The target is the nucleotide exchange factor GrpE from Chitinophagaceae.

Target sequence: MQHTLAIINQVFEIKQKLEQDNLAGKFERNFNRLFSAFEEEGYTCNNPLGERYTDSRSDCTANIVGRESKNMMITQVIKPIIYQKENGALTLIQKGIVIVESK

Starting minibinder: GLSEKQFKILLNELFEILKNLVKKFNPELKEVFREIYKKLRFIYEELYEGGFIDFKDLEEFEKFIEEFEN

In silico complex, binder last:
């Protein structure tokens, strides 16, 4: 598990870097297959980029930039949200690490 | 943990990404490749330390990267 999480996180970072440089479309099939391989082993990786952040969500650790407001949005994702499925049950095994900003 | 089948998929897809990046001779992509290369090296080291690949696999990866860096 510890090695698997580290690997998933690096694959996520590679995908993000390619997106930032407008190259992600060239590798869409590759990343779909990589994340499908993780899902076959029970690991679901969620990217919360662009979602609303509120104190009620427990799946992310937020780093706030600027002043707090009621309209906080996730503007950067440092680590994805990872669940592990075992016998039909999902367990949160890694909180997303995100940067949030007021909109 | 990951199964042997899933490690084969992981390695094949990572190699395809790397090969496609190396085929591009665009200077703008050199920095992108360097960052991705570091992350790929980390993945290979994790696989080796976990016992899923051997030293020959690490040598093949290093040889391939050496061609790109030079």
């Amino acid at each position: 598990m510890q090695h698997t999480l580290a690997i998933i996180n690096q694959v996520f970072e590679i995908k993000q870097k390619l997106e930032q440089d407008n190259l992600a479309g060239k590798f869409e099939r590759n990343f779909n297959r990589l994340f499908s391989a993780f899902e076959e082993e029970g690991y679901t990786c969620n990217n919360p980029l662009g979602e609303r952040y509120t104190d009620s969500r427990s799946d992310c650790t937020a780093n706030i930039v600027g002043r707090e407001s009621k309209n906080m949005m996730i503007t950067q994702v440092i680590k994805p949200i990872i669940y592990q499925k075992e016998n039909g049950a999902l367990t949160l095994i890694q909180k997303g690490i995100v940067i949030v900003e007021s909109k | 943990g990951l199964s042997e089948k899933q490690f084969k998929i992981l390695l094949n897809e990572l190699f395809e990404i790397l090969k496609n990046l190396v085929k591009k001779f665009n200077p703008e992509l050199k920095e992108v490749f360097r960052e991705i290369y570091k992350k790929l090296r980390f993945i290979y080291e994790e696989l080796y330390e976990g016992g899923f690949i051997d030293f020959k696999d690490l040598e093949e990866f290093e040889k391939f990267i050496e061609e790109f860096e030079n």

All structures and changes in binding described here were computed by a model, and none was measured.

The first mutant, Gly1Ser/Glu13Met/Ile43Leu, was predicted to bind more weakly than the starting design, which remained the current lead. In the binder's first helix, Glu13 had made a salt bridge to the target's Arg33 and a hydrogen bond to its Asn30, polar contacts that methionine is poorly equipped to replace. Ile43, in the second helix, had rested against the target's Ile7 and Gln10, while Gly1 only grazed GrpE. The mutant could not be placed reliably on the target, and no single swap could be blamed.

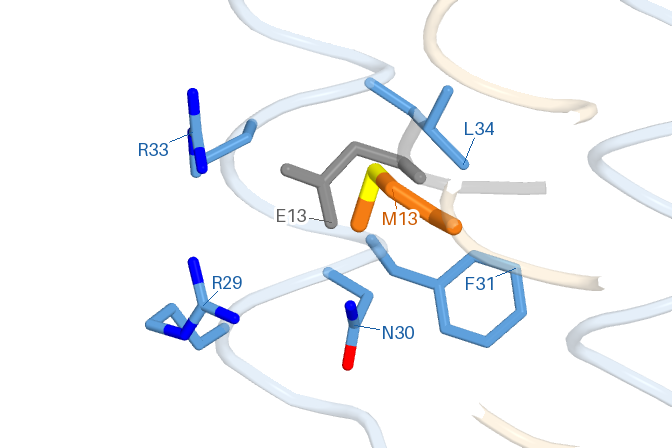
Glu13Met laid onto the earlier pose, with the old side chain gray, the new one orange and target residues, including Asn30 and Arg33, blue. Here and below, any dashes link polar atoms that lie close in one sampled model; some don't hold up in repeat predictions, and the text doesn't count them.

Leu14Asp caused a large decrease in predicted affinity, and the model settled on no convincing complex. This first-helix leucine had no steady contact with GrpE, so its role may have been structural: a charged aspartate could disturb the binder's hydrophobic packing or the helix itself.

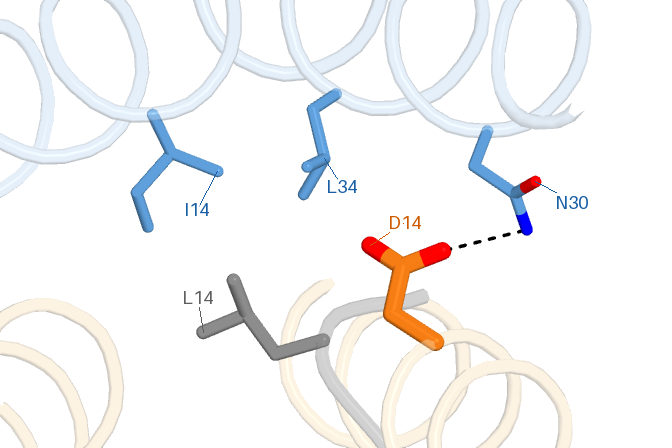
Leu14Asp with the target's Ile14, Asn30 and Leu34.

Glu13Lys was predicted to be harmful. It put a positive charge where the binder's glutamate had paired with the target's Arg33 and hydrogen-bonded to Asn30. Repulsion from the arginine was a plausible cause, though the mutant's position was too uncertain to show it.

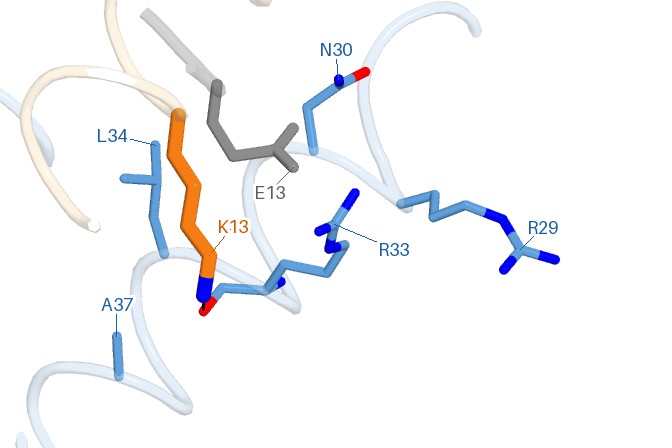
Glu13Lys with the target's Arg29, Asn30 and Arg33.

With Lys30Arg, predicted affinity increased, and this mutant became the current lead. The position lay at the start of the second helix, where neither lysine nor arginine made steady contact with GrpE, so the interface did not explain the gain.

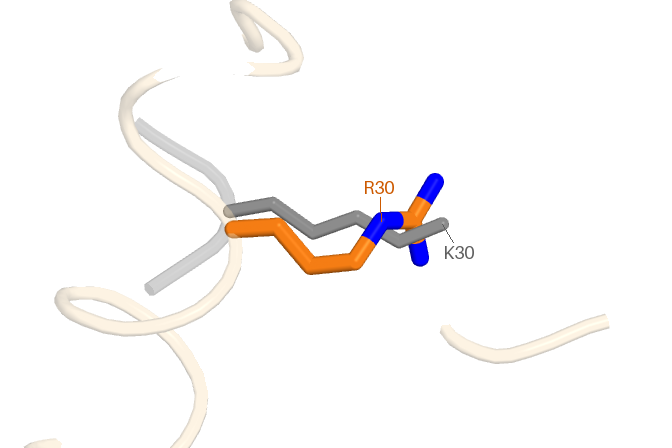
Lys30Arg, with no target residue near enough to draw.

Leu11Ile was predicted to be harmless but no real help, and it was not kept. Neither side chain engaged the target from this first-helix position. Elsewhere, the binder's Lys24 no longer sat near the like-charged Lys26 of GrpE, with no evident benefit.

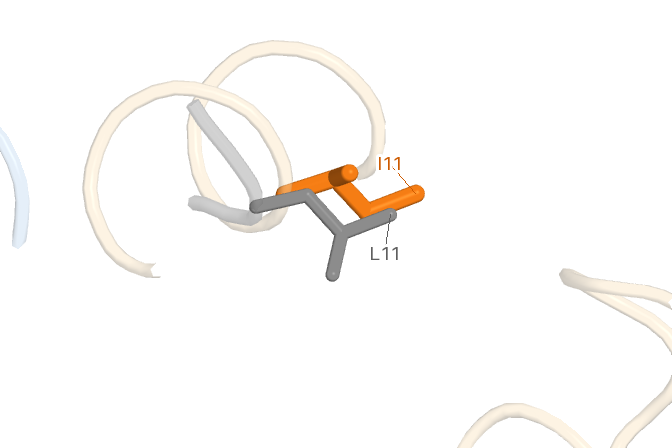
Leu11Ile, with no target residue within drawing range.

Predicted affinity decreased sharply for Leu2Arg/Glu13Met/Glu46Arg, which yielded no dependable bound structure. Leu2, in the binder's opening loop, had lain against the target's Thr4, Phe38 and Glu41. Glu46, in the second helix, had hydrogen-bonded to the target's His3 and touched Ile7. With the binder's Glu13 replaced too, separate parts of the interface changed at once, and their effects could not be untangled.

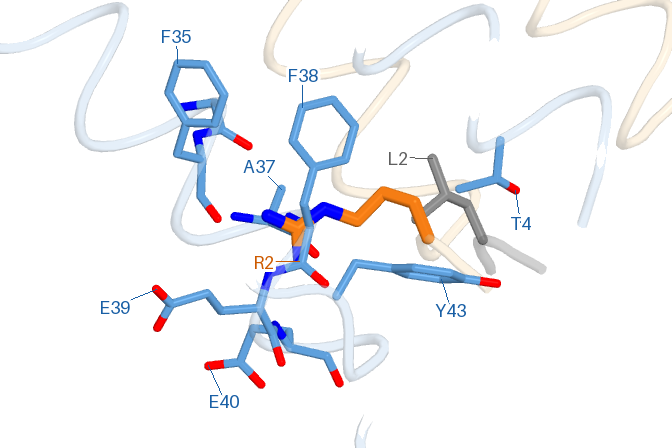
Leu2Arg laid onto the earlier pose, with the target's Thr4, Phe38 and Tyr43.

Gln6Asn/Asn20Glu/Gly50Leu was predicted to bind more tightly and became the current lead, with Arg30 carried along. Gln6 had simply leaned on the target's Ala37, Glu40 and Glu41, whereas the shorter asparagine hydrogen-bonded to both glutamates. Farther along the first helix, Glu20 kept the old contact with the target's Phe27 and added a salt bridge to Lys26. In the second helix, Leu50 reached the target's His3, which glycine had not, and the binder's Glu46 also settled against that histidine. Each swap added something, so any of them could have contributed.

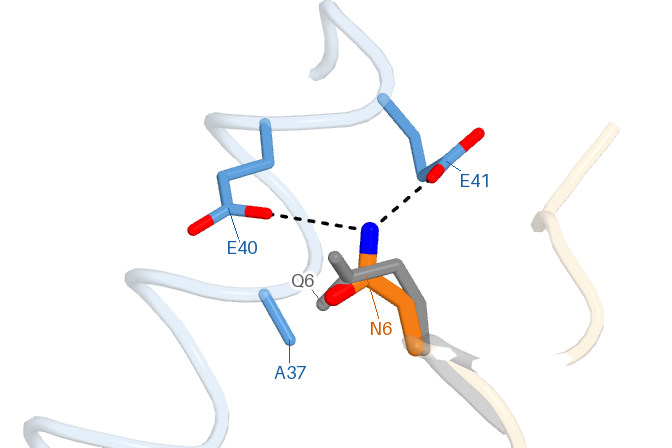
Gln6Asn with the target's Ala37, Glu40 and Glu41.

Lys39Asp was predicted to be very harmful. From the second helix, the lysine had stretched along the target's Gln10, Glu13 and Ile14 and formed a salt bridge with that glutamate. Aspartate offers less hydrocarbon for packing and would probably repel the lysine's former partner, although no trustworthy pose emerged to confirm this.

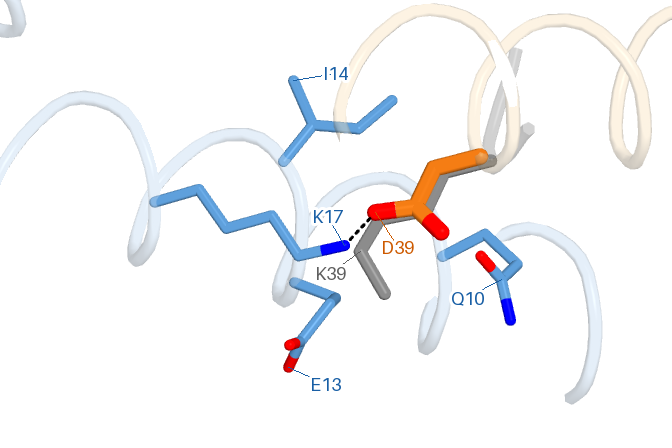
Lys39Asp with the target's Gln10, Glu13, Ile14 and Lys17.

Glu13Asn/Glu46Ile/Glu49Lys left predicted affinity about the same and was not adopted. Asn13 gave up the salt bridge to the target's Arg33 but still lay against Arg33 and Leu34 and hydrogen-bonded to Asn30. Ile46 lost the hydrogen bond to the target's His3 while staying in contact with His3 and Ile7, and Lys49 lost only a faint touch on His3. Unless the swaps offset one another, the lost salt bridge and hydrogen bond were both dispensable. Keeping the bond to Asn30 might explain why asparagine fared better at binder position 13 than lysine had.

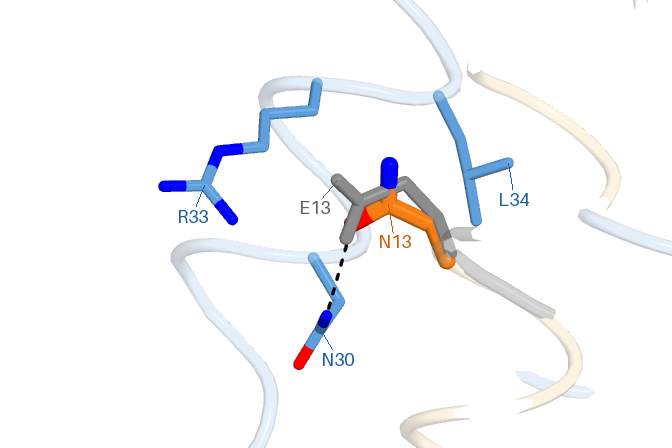
Glu13Asn with the target's Asn30, Arg33 and Leu34.

Phe15Arg/Leu18Lys/Leu40Ile increased predicted affinity, and all three swaps joined the current lead. Binder positions 15 and 18, in the first helix, had no steady target contact before or after. Ile40 only brushed the target's Ile14, against which leucine had packed. Elsewhere, the binder's Glu46 traded packing on the target's His3 for Ala6, and some contact with the target's Leu34 and Phe38 disappeared. These changes did not account for the gain, which may have arisen within the binder's own fold.

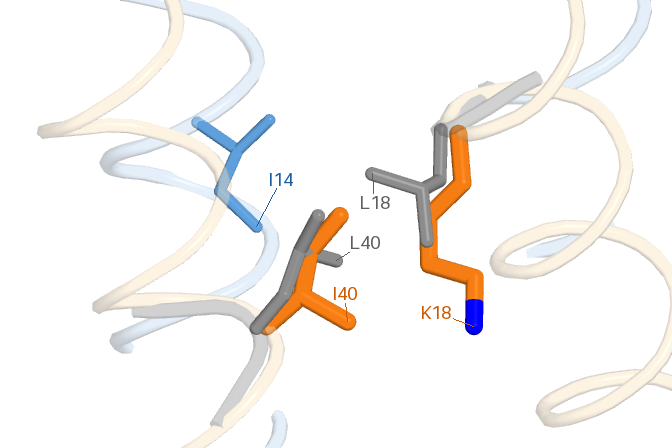
Leu40Ile and Leu18Lys with the target's Ile14.

Glu13Asn/Lys24Ile/Lys39Asp was predicted to bind more weakly. Asn13 again held the hydrogen bond to the target's Asn30, and Ile24 removed a positive charge near the target's Lys26 while scarcely reaching Leu23. Asp39, however, left the target's Glu13 and Ile14 and hydrogen-bonded to His3 and Gln10 instead. The binder shifted, losing contacts with the target's Leu23 and Asp21 and a salt bridge to Lys17. Given its earlier result alone, Lys39Asp was the likeliest cause.

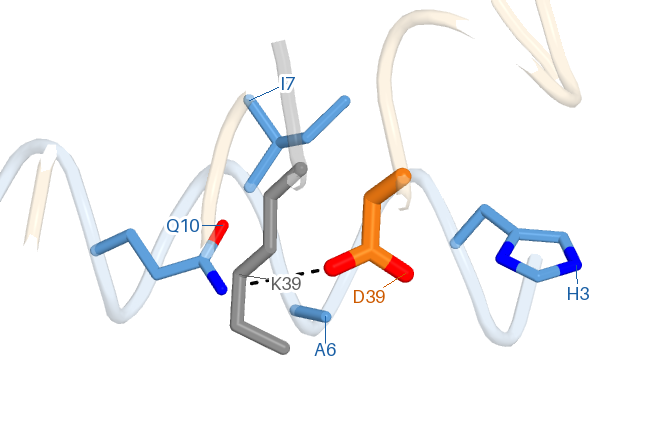
Lys39Asp with the target's His3, Ile7 and Gln10, the old binder laid onto the new pose.

For Gly1Ser/Lys39Asp/Phe42Tyr, the decrease in predicted affinity was large. Ser1 preserved glycine's backbone hydrogen bond to the target's Tyr43. Asp39 again abandoned its salt bridge for the target's His3 and Gln10, and Tyr42 lay against His3 where phenylalanine had covered Ala6 and Gln10. The binder moved and shed the same contacts with the target's Lys17, Asp21 and Leu23, which pointed to the shared aspartate.

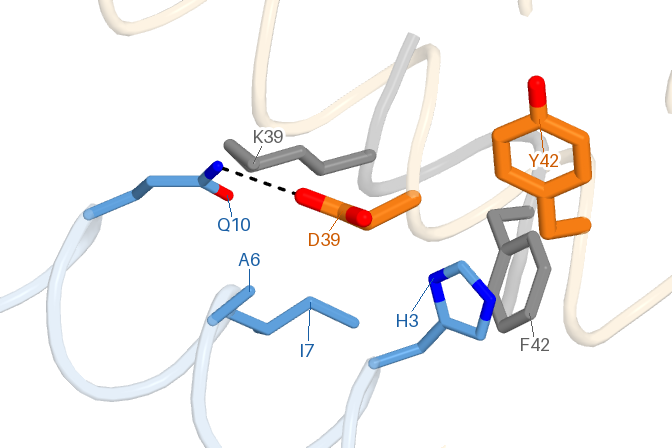
Lys39Asp and Phe42Tyr with the target's His3, Ala6, Ile7 and Gln10, the old binder laid onto the new pose.

Leu2Asn/Val32Trp/Leu50His was predicted to bind far more weakly. Binder position 2 was marginal to the interface either way, and His50 added a hydrogen bond to the target's His3. Val32 had sat against the target's Lys17 and Asp21, and tryptophan extended that to Leu18 and Leu23 while hydrogen-bonding to Asp21. Yet the binder's Leu29 lost the target's Leu23, and its Asn6 lost the bond to Glu40. The bulky ring may have displaced existing packing, so that the new contacts came at a cost.

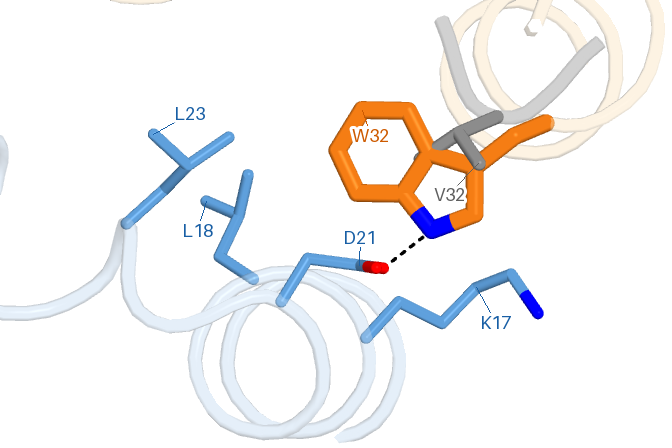
Val32Trp with the target's Lys17, Leu18, Asp21 and Leu23.

Predicted affinity also decreased steeply with Ile17Leu/Glu20Arg/Leu47Gln. Leu17 met the same target residues as isoleucine, namely Phe27, Asn30 and Phe31. Arg20 stayed on the target's Phe27 but parted from Lys26, as like charges might, and polar Gln47 lost leucine's hydrophobic contact with Ile7. The binder shifted, and its Leu10 came away from Ile7 as well. Uncovering that nonpolar target residue could have been part of the penalty.

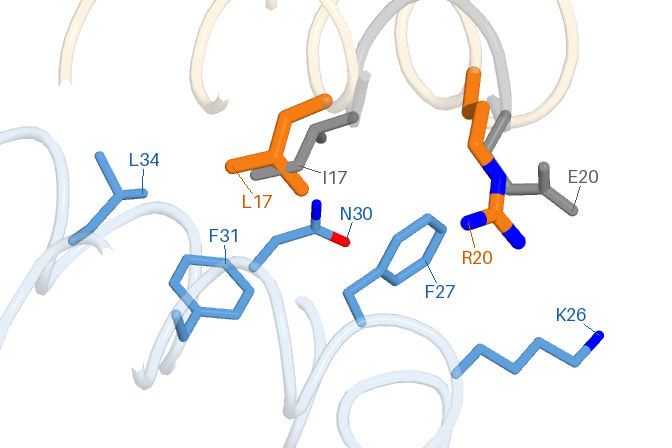
Ile17Leu and Glu20Arg with the target's Lys26, Phe27, Asn30 and Phe31.

Glu20Tyr/Ile36Glu/Glu46Met was predicted to be strongly harmful. Tyr20 retained the contacts with the target's Lys26 and Phe27, while Met46 touched His3 and Ala6 without the old hydrogen bond or the contact with Ile7. Ile36 had nestled against the target's Lys17 and Leu18, and glutamate lay against Ile14 and Lys17 instead. A charge in this largely hydrophobic patch was a reasonable suspect, especially as the binder's Leu21, Leu29 and Val32 all lost contacts.

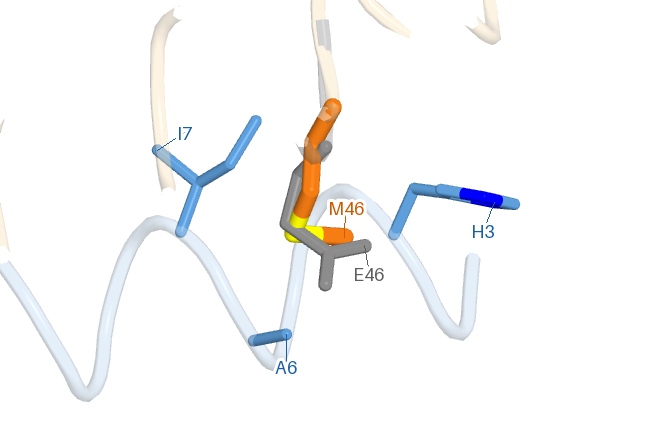
Glu46Met with the target's His3, Ala6 and Ile7.

The mutant Glu20Gln/Glu35Tyr/Leu47Glu was predicted to bind much more weakly. Gln20 still rested on the target's Lys26 and Phe27. Tyr35 could not keep glutamate's salt bridge to the target's Lys17 and ended up beside Gln10 as the binder shifted. Glu47, like glutamine before it, lost contact with the target's Ile7. The two second-helix swaps looked more responsible, though neither was tested alone.

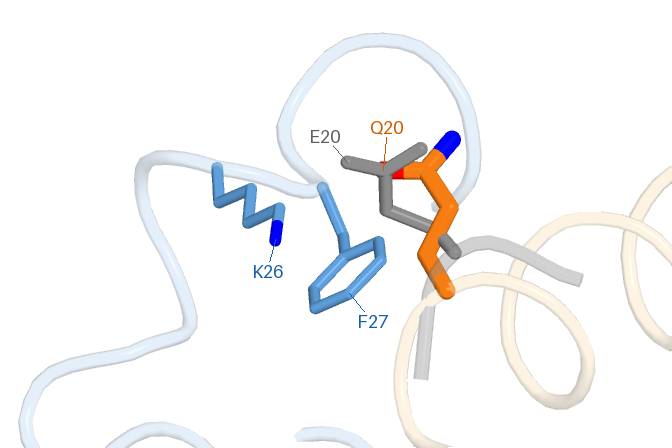
Glu20Gln with the target's Lys26 and Phe27.

Lys39Asp, tried alone on the updated current lead, greatly decreased predicted affinity. The salt bridge to the target's Glu13 and the packing on Ile14 gave way to hydrogen bonds with His3 and Gln10 and a contact with Ile7. In the shifted complex, the binder's Leu10, Leu29 and Val32 lost the target's Leu34, Leu23 and Asp21, respectively. This one swap was enough to move the binder, suggesting that Lys39 helped align the second helix on GrpE.

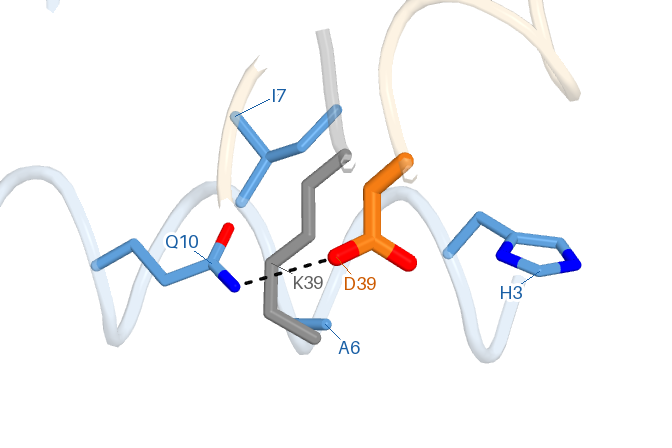
Lys39Asp beside the target's His3, Ile7 and Gln10, with the old binder overlaid on the new pose.

Ser3Asn/Glu20Arg/Glu49Arg brought a decrease in predicted affinity. Asn3 kept serine's hydrogen bonds to the target's Glu41, and Arg49 still touched His3. Arg20 hydrogen-bonded to the target's Asn30 and the backbone of Lys26, but also came close to the positive Arg29. That repulsion, or the loss of the bond between the binder's Asn6 and the target's Glu40, may have outweighed the additions.

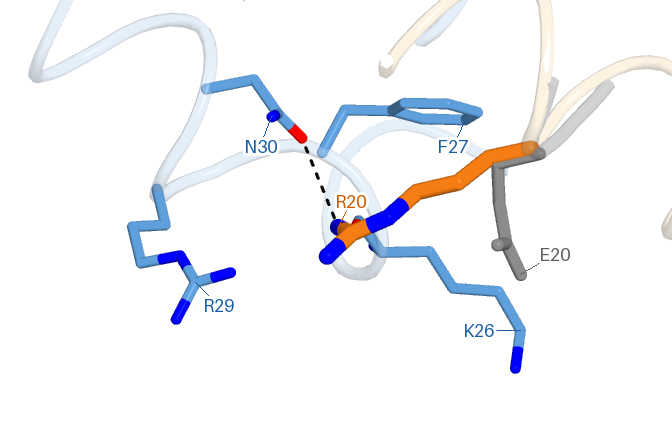
Glu20Arg with the target's Lys26, Phe27, Arg29 and Asn30.

Phe42Ile/Ile43Phe/Glu46Ala was predicted to be very harmful. The original side chains had together covered the target's His3, Ala6, Ile7 and Gln10. The smaller Ile42 and Ala46 made no steady contact, and Phe43 kept Ile7 but lost Gln10. The salt bridge from the binder's Glu35 to the target's Lys17 also broke. A larger residue at position 43 apparently could not make up for trimming its neighbors.

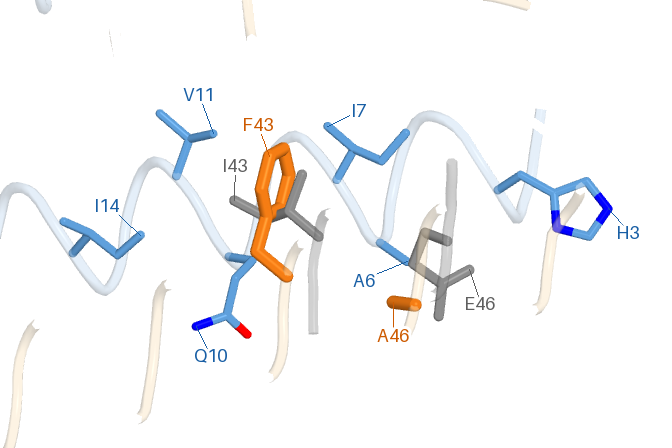
Ile43Phe and Glu46Ala with the target's His3, Ala6, Ile7 and Gln10.

The best design overall carried Gln6Asn/Phe15Arg/Leu18Lys/Asn20Glu/Lys30Arg/Leu40Ile/Gly50Leu. It was predicted to bind far more tightly than the starting design, with a confidently modelled interface.

Final sequence: GLSEKNFKILLNELREIKKELVKKFNPELREVFREIYKKIRFIYEELYELGFIDFKDLEEFEKFIEEFEN

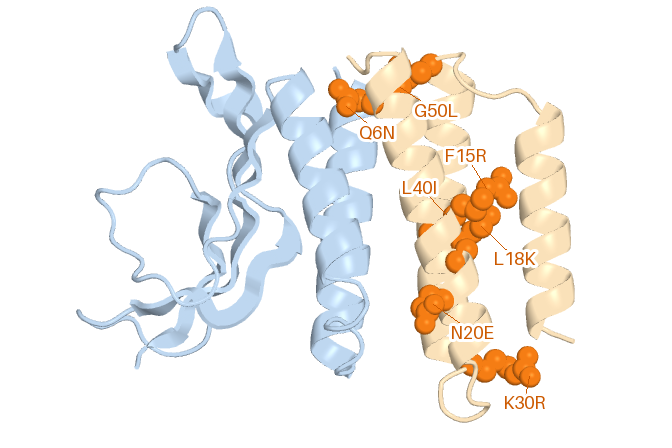
The final complex, with GrpE pale blue, the binder pale orange and the side chains that differ from the start as orange spheres.

The predictions favored a binder that laid two helices over GrpE's hydrophobic residues and met the surrounding charges with suitable partners. On the first helix, that meant nonpolar Leu10, Ile17 and Leu21 against the target's Ile7, Leu34, Phe27 and Phe31. Binder positions 3 and 6 suited small hydrogen-bonding side chains facing the target's Glu40 and Glu41, and position 13 accepted glutamate or asparagine bonded to Asn30. Glu20 near the target's Lys26 and Leu50 on its His3 were favored as part of a group. So were Arg15, Lys18 and Ile40, while Arg30 helped alone, though contacts explained neither of those gains.

On the second helix, the clearest preference was for Lys39 opposite the target's Glu13. Combined swaps also supported Glu35 opposite the target's Lys17, compact hydrophobic residues at binder positions 32 and 36, and Phe42, Ile43 and Leu47 over the target's Ala6, Ile7 and Gln10, with position 46 large enough to reach His3. The predictions argued most directly against aspartate at binder positions 14 and 39 and lysine at 13. More tentatively, they disfavored arginine at 20, tryptophan at 32, a charge at 36 and polar residues at 47.